# Varying a nanobody against ENY2

Target, the transcription and mRNA export factor ENY2 from Neopterygii (possibly one domain of it): MSKDSQMRAAINQKLIEMGERERLKELLRAKLVECGWKDQLKAHCKDVIREKGLEHVTVEDLVTEVTPKGRALVPDSVKKELLQRIRAFLAQHVTL

Starting nanobody: QVQLQESGGGLVQAGGSLRLSCAASGRTFGILAMGWFRKAPGKEREFVAAIIANQDTTYYADSVKGRFAFSRDNAKNTVYLQMNSLKPEDTAVYYCVALVIDDILSLDLNLKTYWGQGTQVTVSS

Co-folded model of the target and the binder:
Amino acid sequence: MSKDSQMRAAINQKLIEMGERERLKELLRAKLVECGWKDQLKAHCKDVIREKGLEHVTVEDLVTEVTPKGRALVPDSVKKELLQRIRAFLAQHVTL
Amino acid sequence: QVQLQESGGGLVQAGGSLRLSCAASGRTFGILAMGWFRKAPGKEREFVAAIIANQDTTYYADSVKGRFAFSRDNAKNTVYLQMNSLKPEDTAVYYCVALVIDDILSLDLNLKTYWGQGTQVTVSS
Repeated sequence: MSKDSQMRAAINQKLIEMGERERLKELLRAKLVECGWKDQLKAHCKDVIREKGLEHVTVEDLVTEVTPKGRALVPDSVKKELLQRIRAFLAQHVTL
Repeated sequence: QVQLQESGGGLVQAGGSLRLSCAASGRTFGILAMGWFRKAPGKEREFVAAIIANQDTTYYADSVKGRFAFSRDNAKNTVYLQMNSLKPEDTAVYYCVALVIDDILSLDLNLKTYWGQGTQVTVSS
């Protein structure tokens, strides 16, 4: 195993081991609620249905269209906050 | 994406010093760790030194402890490797490396490794 793979594994192990991945999920959820993400995504879903027509739209069509839009609707400030938390966690808990 | 640009390599006599630099650009906010690896002909790529973001502690390979000093300038997104007391066996292409989260929204927290182009260090006897 290369040393870069060992470094990746060590970081991932600590994030899982100490429950930080689950805390990051909860932080993301809370921030998306604060910024109105769900309502914006619902509006996009309605646009997809209108564009394709109700009788032609499938669940797979919605998932395919919604996933990229959902990611794009996350504000950069939310992404930065998640990264700051990861950096703080790594600074305290990971050694190489 | 992250781009890494190394500089500072060259030819130096044994016992001499060189200072390598690596400037990171692009989406650098996702960088979680930076470091140096080296590749000599006929050998596998070898870890040299690394620092995890926001840590004060630098990690070194045993073969370079006490001779190499890793440092960081966060304002410039640049890391440095001060190489002292160089030996012919330090001859290699030195690569800057960054461990990055490109997709923070992935719940798997998948990490990617970005490599620089490498800079040649040659230590003559």

The site is mostly helical. It takes in target residues from K3 to L28, then R71 and the loop residue V74, the helix from K79 to A91, and the tail V94, T95 and L96. Numbering is sequential along each chain, with no antibody scheme.

Nothing here is measured: all structures and outcomes are computed predictions. Each variant is built on, and compared with, the best design so far, called the incumbent. Replacements are always in the binder.

## F29Y + N54W + Y59E + I104Y

If we make F29Y + N54W + Y59E + I104Y, do we lose affinity? Yes, predicted affinity falls sharply. In the starting design, binder F29 rests on target K80 and L83, N54 grazes target R87, A88 and A91, Y59 hydrogen-bonds to the backbone of target V94, and I104 meets target K79, L82 and L83. The variant has no reliable placement, so its new contacts are unknown. Added bulk at 54 or 104 could be responsible, as could losing the ring at 59.

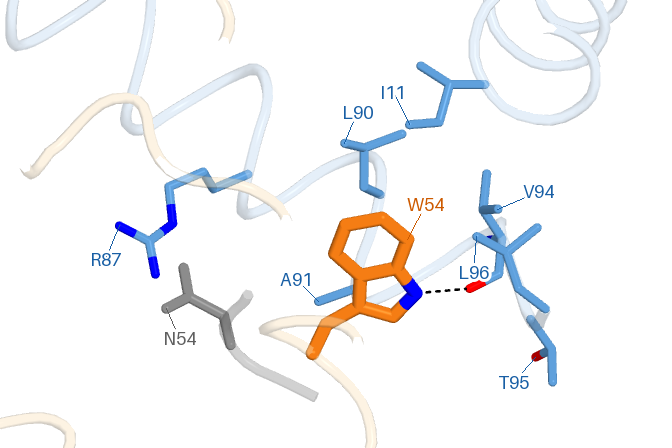
N54W near target R87, L90 and A91, with the old side chain gray, the new one orange and target residues blue. Only one of the repeated predictions is pictured each time, with dashes for its possible hydrogen bonds; the discussion ignores those that don't recur across predictions.

## Q55S + T58P

Would Q55S + T58P make the binder better? Probably not; predicted binding looks unchanged. In CDR2, Q55 hydrogen-bonds to the backbone of target L90 and V94, while the shorter serine keeps only the contact with target A91. Position 58 makes no lasting contact as threonine or proline. The glutamine's hydrogen bonds therefore seem dispensable, and the starting design remains the incumbent.

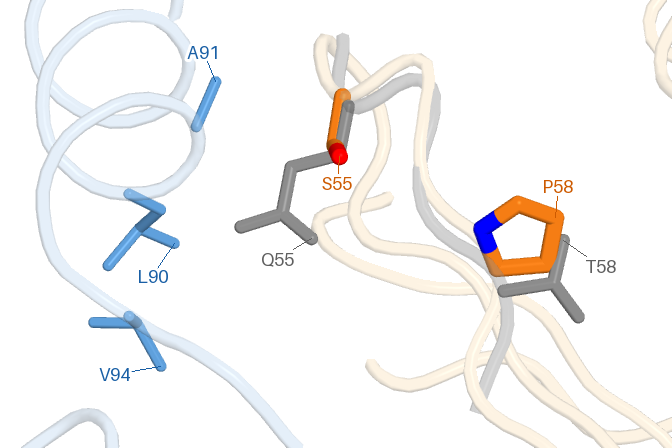
Q55S and T58P, with target L90, A91 and V94.

## A53E + N54F

Is A53E + N54F a gain or a loss for binding? Seemingly a loss, as modelled. Binder A53 sits against target R87, with N54 at the edge of the same helix. Glutamate might be expected to pair with that arginine, but no dependable complex emerges. This part of CDR2 may lack room for larger side chains.

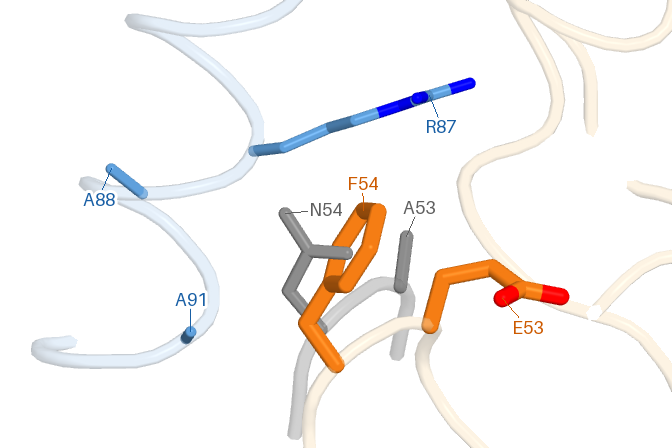
A53E and N54F, with target R87, A88 and A91.

## I52L + A53P + I101L + S106H

Is I52L + A53P + I101L + S106H a weaker or stronger partner for the target? Weaker, the prediction suggests. Binder I52 lies against target L90, V94 and L96, and A53 against R87. In CDR3, I101 touches target L83 and S106 skims R71. The variant's position is unresolved. Proline may distort CDR2, though even the leucines change the shape of a nonpolar contact.

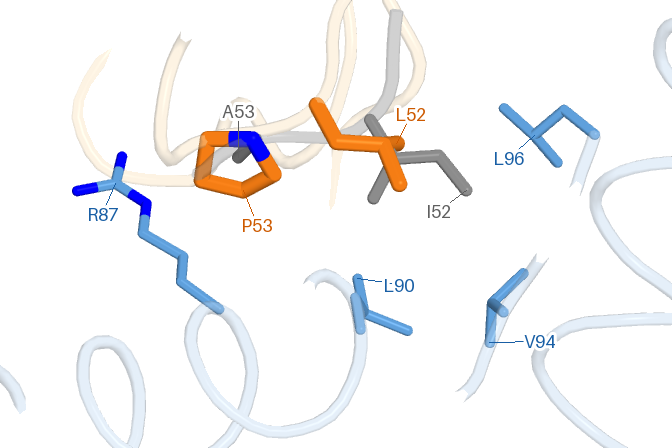
I52L and A53P, with target R87, L90, V94 and L96.

## L32E + D103W

Is L32E + D103W beneficial, detrimental or neutral? Strongly detrimental, by prediction. Binder L32 covers target I86 and L90, and D103 forms a salt bridge with target R71. No trustworthy arrangement is found for the variant. Placing a charge against nonpolar residues and removing a charge pair are both plausible costs.

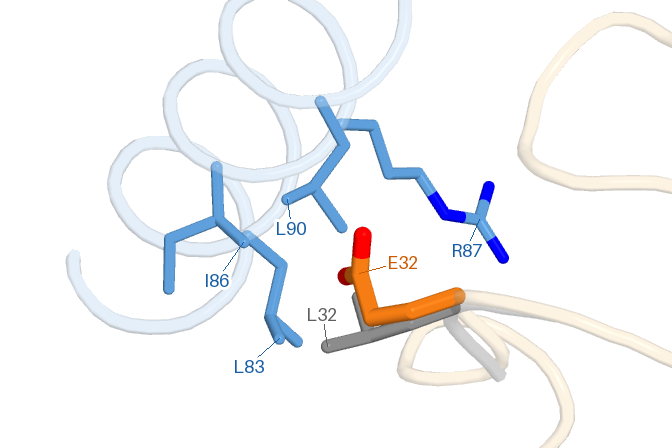
L32E laid onto the earlier design's pose, with target L83, I86, R87 and L90.

## F29Y + L32Y + Y59L + D108V

Should we prioritize F29Y + L32Y + Y59L + D108V? No; predicted binding falls a long way, and the variant cannot be placed with confidence. Tyrosine at 32 may be too large for the spot on target I86 and L90, and leucine at 59 lacks the hydroxyl that could bond to the target's tail. Binder F29, on target L83, and D108, which only brushes target R21, change too, so the cause stays open.

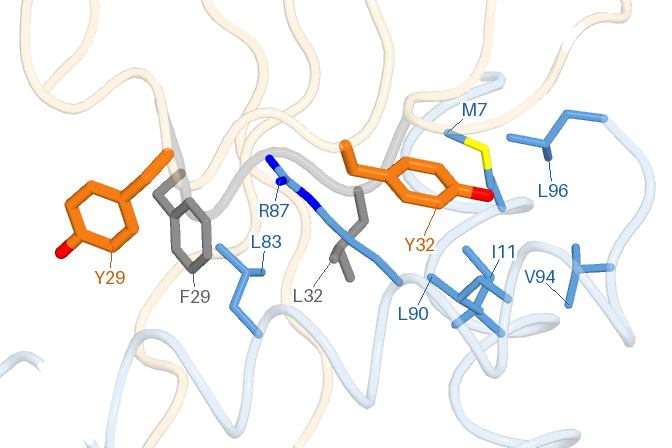
L32Y and F29Y, with target L83, R87 and L90.

## T28I + N54I

If we make T28I + N54I, do we lose affinity? Yes, the computed loss is large, with no settled binding mode. Binder T28 hydrogen-bonds to target R87 through its backbone, which isoleucine could also do, and N54 hardly reaches the target. These contacts do not explain the result; the two polar residues may help shape their loops.

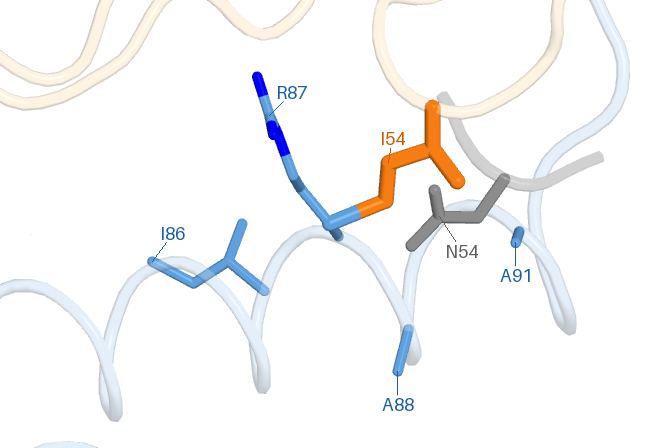
N54I, with target I86, R87, A88 and A91.

## Y59R + L105P + L107R + L111V

Would Y59R + L105P + L107R + L111V make the binder better? Probably not; it looks worse in the prediction. Besides Y59 on the target's tail, this alters CDR3 leucines: L105 against target L28, R71, V74 and K79, L107 against K25, and L111 against R8 and I11. The new contacts cannot be read. Proline could bend the loop, and arginine at 107 would face a like charge.

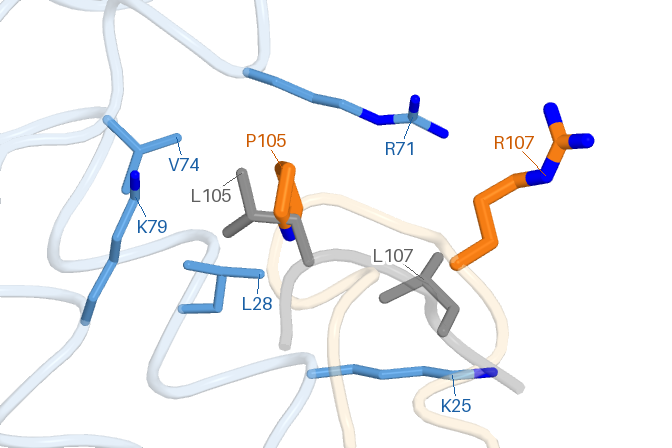
L105P and L107R, with target K25, L28, R71, V74 and K79.

## F29V + A53P + N54F + L105Y

Is F29V + A53P + N54F + L105Y a gain or a loss for binding? Seemingly a heavy loss, as modelled, with no credible docking. Binder A53P and N54F, beside target R87, have each appeared in a weaker variant already. Tyrosine may also crowd the niche that L105 fills around target V74, while valine shortens the side chain facing target L83.

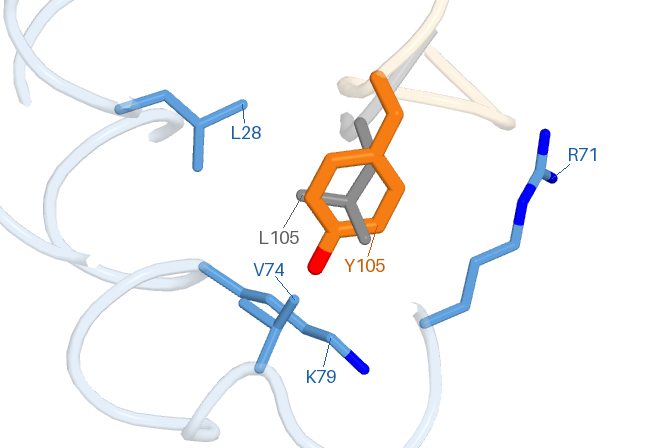
L105Y, with target L28, R71, V74 and K79.

## L107S + L109I

Is L107S + L109I a weaker or stronger partner? Weaker, it appears from the prediction. Binder L107 lies along target K25, and L109 meets target L15 and R21. Lysine and arginine have long carbon stems that leucine can cover. Serine offers little such surface and isoleucine branches differently, but with the variant's placement uncertain, either could be at fault.

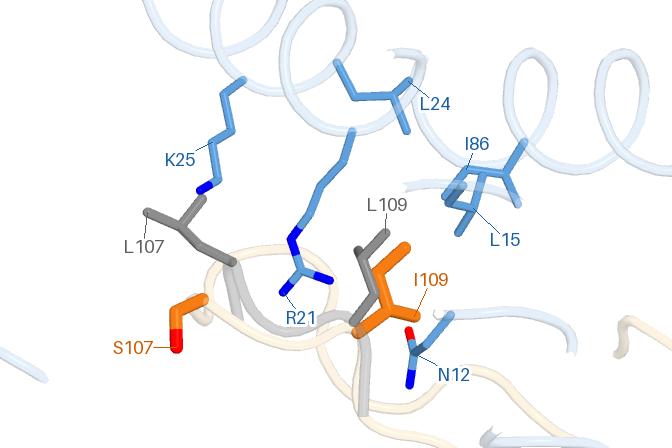
L109I and L107S, with target L15, R21 and K25.

## F29M + L32S

Is F29M + L32S beneficial, detrimental or neutral? Neutral, by prediction, so the incumbent stays. Methionine at 29 trades target L83 for K79 while keeping K80 and the backbone hydrogen bond to R87. Serine at 32 leaves target I86 and only skims R87 and L90. CDR2 shifts too, gaining contacts with target R87 and A91 as I52 leaves V94 and L96. Neither original side chain appears indispensable, perhaps because CDR2 compensates.

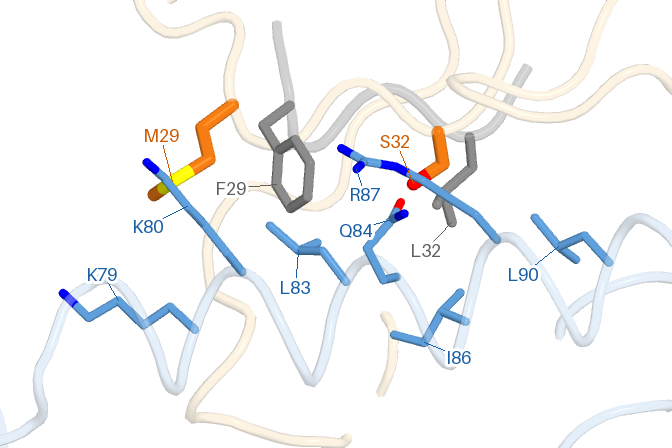
F29M and L32S, with target K79, K80, L83, I86, R87 and L90.

## I52V + Y59H

Should we prioritize I52V + Y59H? Yes; predicted binding rises, and this becomes the incumbent. The smaller valine keeps target L90 and exchanges V94 and L96 for R87 and A91. Histidine at 59 touches only target T95, giving up the backbone hydrogen bond. Binder F47 and A50 take over target L96, and L111 gains a backbone hydrogen bond to target R8, although F37 and F47 lose their hold on the target's N-terminus. CDR2 may sit better on the helix, but neither replacement is isolated.

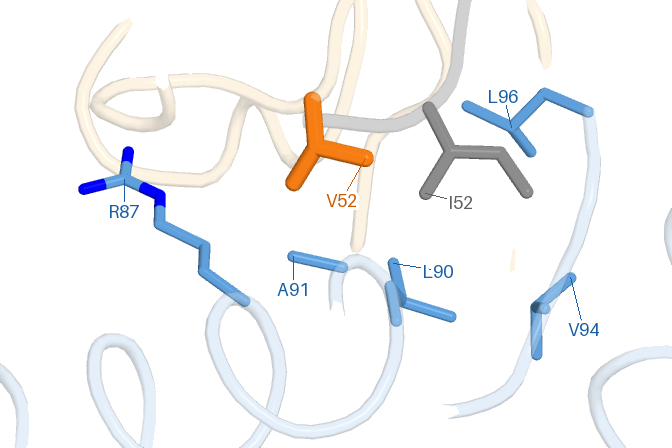
I52V, with target R87, L90, A91, V94 and L96.

## L32R + L107A

If we make L32R + L107A, do we lose affinity? Yes, expected affinity drops steeply, and no convincing complex forms. Arginine at 32 would bring a long, charged side chain to target I86 and L90, close to the positive R87. Alanine at 107 would remove most of the surface covering target K25.

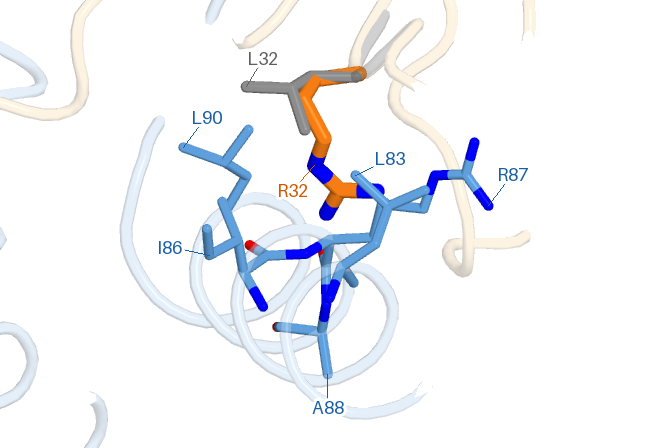
L32R laid onto the earlier design's pose, with target I86, R87 and L90.

## I31G + I51V + I104V + L105F

Would I31G + I51V + I104V + L105F make the binder better? Probably not; it looks far worse, and its modelled position is unreliable. Binder I31 hydrogen-bonds to target R87 through its backbone, which glycine could loosen, while I51 makes no regular contact. Shrinking I104 on target K79, L82 and L83 while enlarging L105 on R71, V74 and K79 may spoil a close fit.

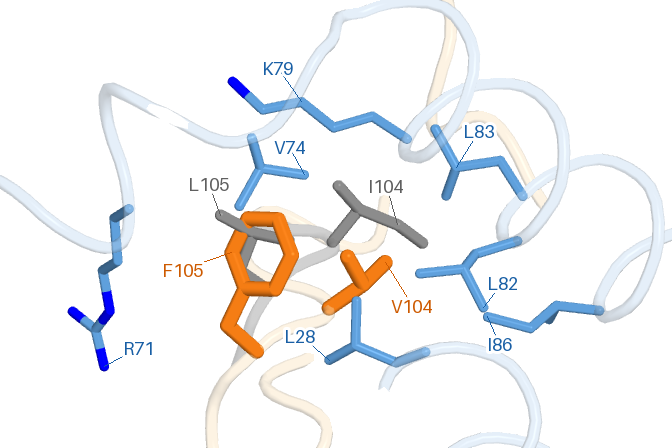
L105F and I104V, with target R71, V74, K79, L82 and L83.

## I51Y + V52D + I104V + L107D

Is I51Y + V52D + I104V + L107D a gain or a loss for binding? Seemingly a major loss, with no firm predicted placement. Aspartate at 52 would put a charge against target L90 and A91. At 107 it might pair with target K25, but no benefit shows. The shortened I104 beside target L82, or the added bulk at 51, which makes no regular target contact, could also contribute.

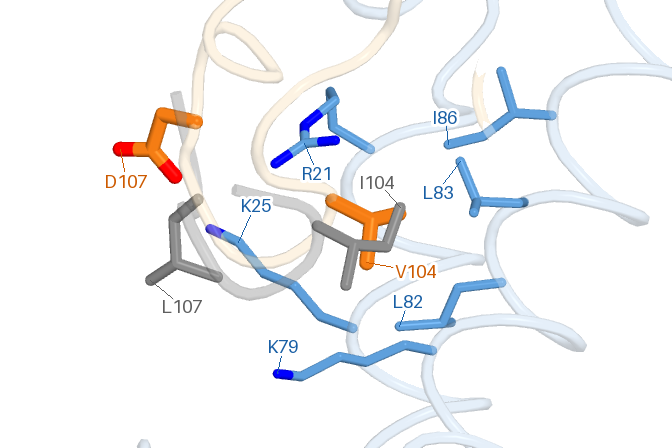
I104V and L107D, with target K25, K79, L82 and L83.

## F29D + H59Y + D108N + N110K

Is F29D + H59Y + D108N + N110K a weaker or stronger partner? Stronger, the prediction suggests, and it takes over as incumbent. The restored Y59 hydrogen-bonds to the backbone of target L90 and V94 and lies along V94, T95 and L96, where histidine reached only T95. Binder F37 regains target K3 and D4, and F47 picks up M7.

Aspartate at 29 gives up target K79, K80 and L83 but retains the backbone bond to R87, and its charge may suit this basic neighborhood. Binder N108 and K110 make no persistent contacts. Tyrosine offers the most visible explanation, though the credit cannot be divided.

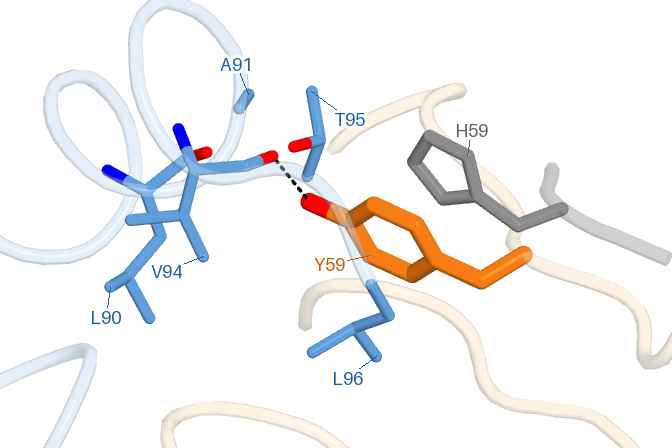
H59Y, with target L90, A91, V94, T95 and L96.

## Q55R + I104F + L105I + L111Y

Is Q55R + I104F + L105I + L111Y beneficial, detrimental or neutral? Severely detrimental, by prediction, leaving no interpretable interface. Binder Q55 now touches target R87 and A91, so arginine could meet repulsion. The other replacements enlarge or reshape aliphatic side chains: I104 on target K79 and L82, L105 around V74, and L111 on R8, I11 and N12.

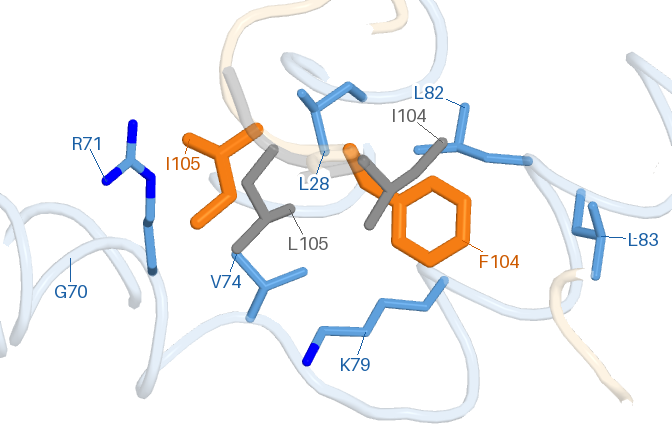
L105I and I104F, with target R71, V74, K79 and L82.

## V52I + Y59F + L109F + L111D

Should we prioritize V52I + Y59F + L109F + L111D? No; computed binding falls sharply despite some new contacts. Phenylalanine at 109 extends from target R21 to L15, L24 and I86, and aspartate at 111 forms a salt bridge with target R8. However, D111 leaves target I11 and N12, I52 leaves L90, and F59, lacking a hydroxyl, loses the backbone hydrogen bonds. Binder F47 also releases target M7 and L96. These losses apparently outweigh the additions.

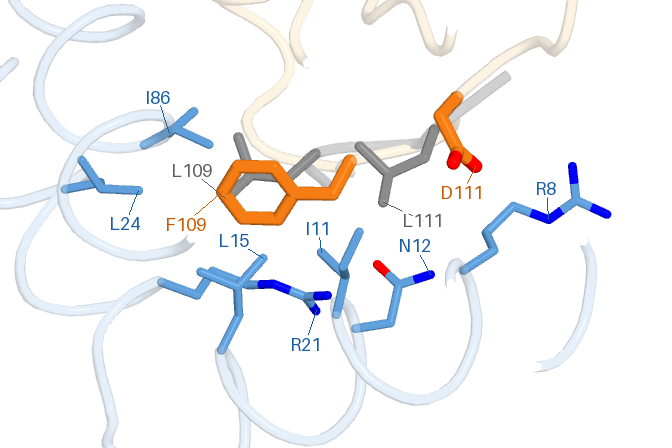
L109F and L111D, with target R8, I11, N12, L15, R21, L24 and I86.

## L32I + Y59T + D103P + I104L

If we make L32I + Y59T + D103P + I104L, do we lose affinity? Yes, predicted affinity falls greatly. CDR3 seems to slip by one residue: P103 takes the place of I104 on target K79 and L82, L104 moves to target R71, V74 and K79, and the salt bridge from 103 disappears. Threonine at 59 keeps only target L96, and isoleucine at 32 swaps target I86 for I11. Nonpolar contact persists, but may not make up for the lost polar anchors.

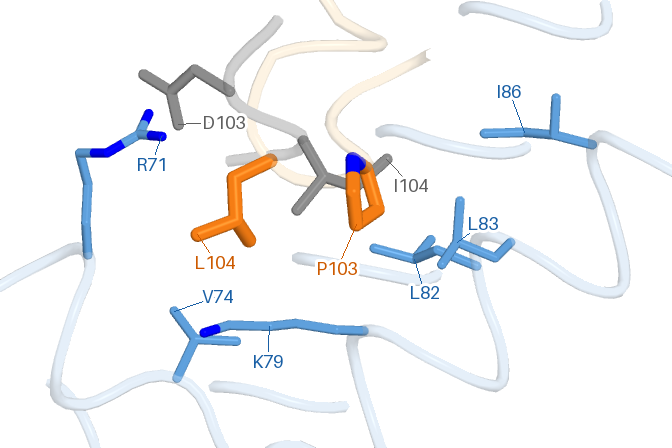
I104L and D103P, with target R71, V74, K79, L82 and L83.

## What the target wants

The best design overall carries F29D + I52V + D108N + N110K, with position 59 back to tyrosine. It is predicted to bind far better than the start, with moderate confidence in its interface.

Final nanobody: QVQLQESGGGLVQAGGSLRLSCAASGRTDGILAMGWFRKAPGKEREFVAAIVANQDTTYYADSVKGRFAFSRDNAKNTVYLQMNSLKPEDTAVYYCVALVIDDILSLNLKLKTYWGQGTQVTVSS

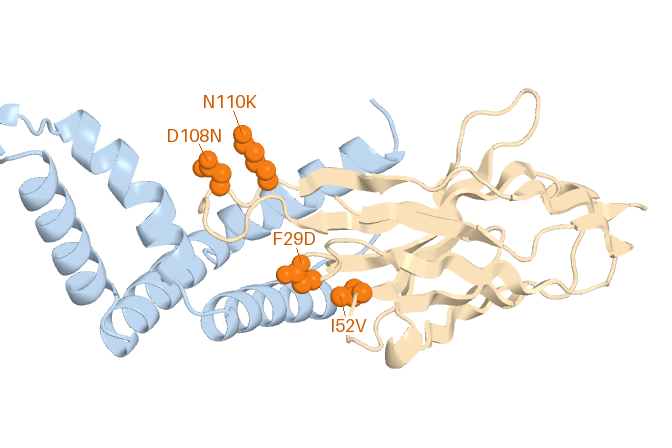
The whole final complex, with the target pale blue, the binder pale orange and side chains that differ from the start as orange spheres.

The predictions favor a compact CDR2 against target R87, L90 and A91, with valine at 52, alanine at 53 and asparagine retained at 54. Tyrosine at 59 supplies both a ring for the target's tail and hydrogen bonds to its backbone, although histidine also appears in an improved variant. CDR1 holds target R87 through its backbone and tolerates aspartate or methionine at 29. Leucine at 32 covers target I86 and L90, with serine tolerated alongside M29.

In CDR3, the predictions favor keeping D103 opposite target R71, along with the aliphatic I104, L105, L107, L109 and L111, which cover nonpolar residues and the stems of basic ones. Framework F37, F47 and W115 meet the target's N-terminal helix.

They disfavor bulk or proline at 53, large nonpolar residues at 54, charged or aromatic residues at 32, charge at 52, and even conservative replacements of those CDR3 aliphatic residues. Because every variant combines replacements, these preferences are inferences from groups of changes.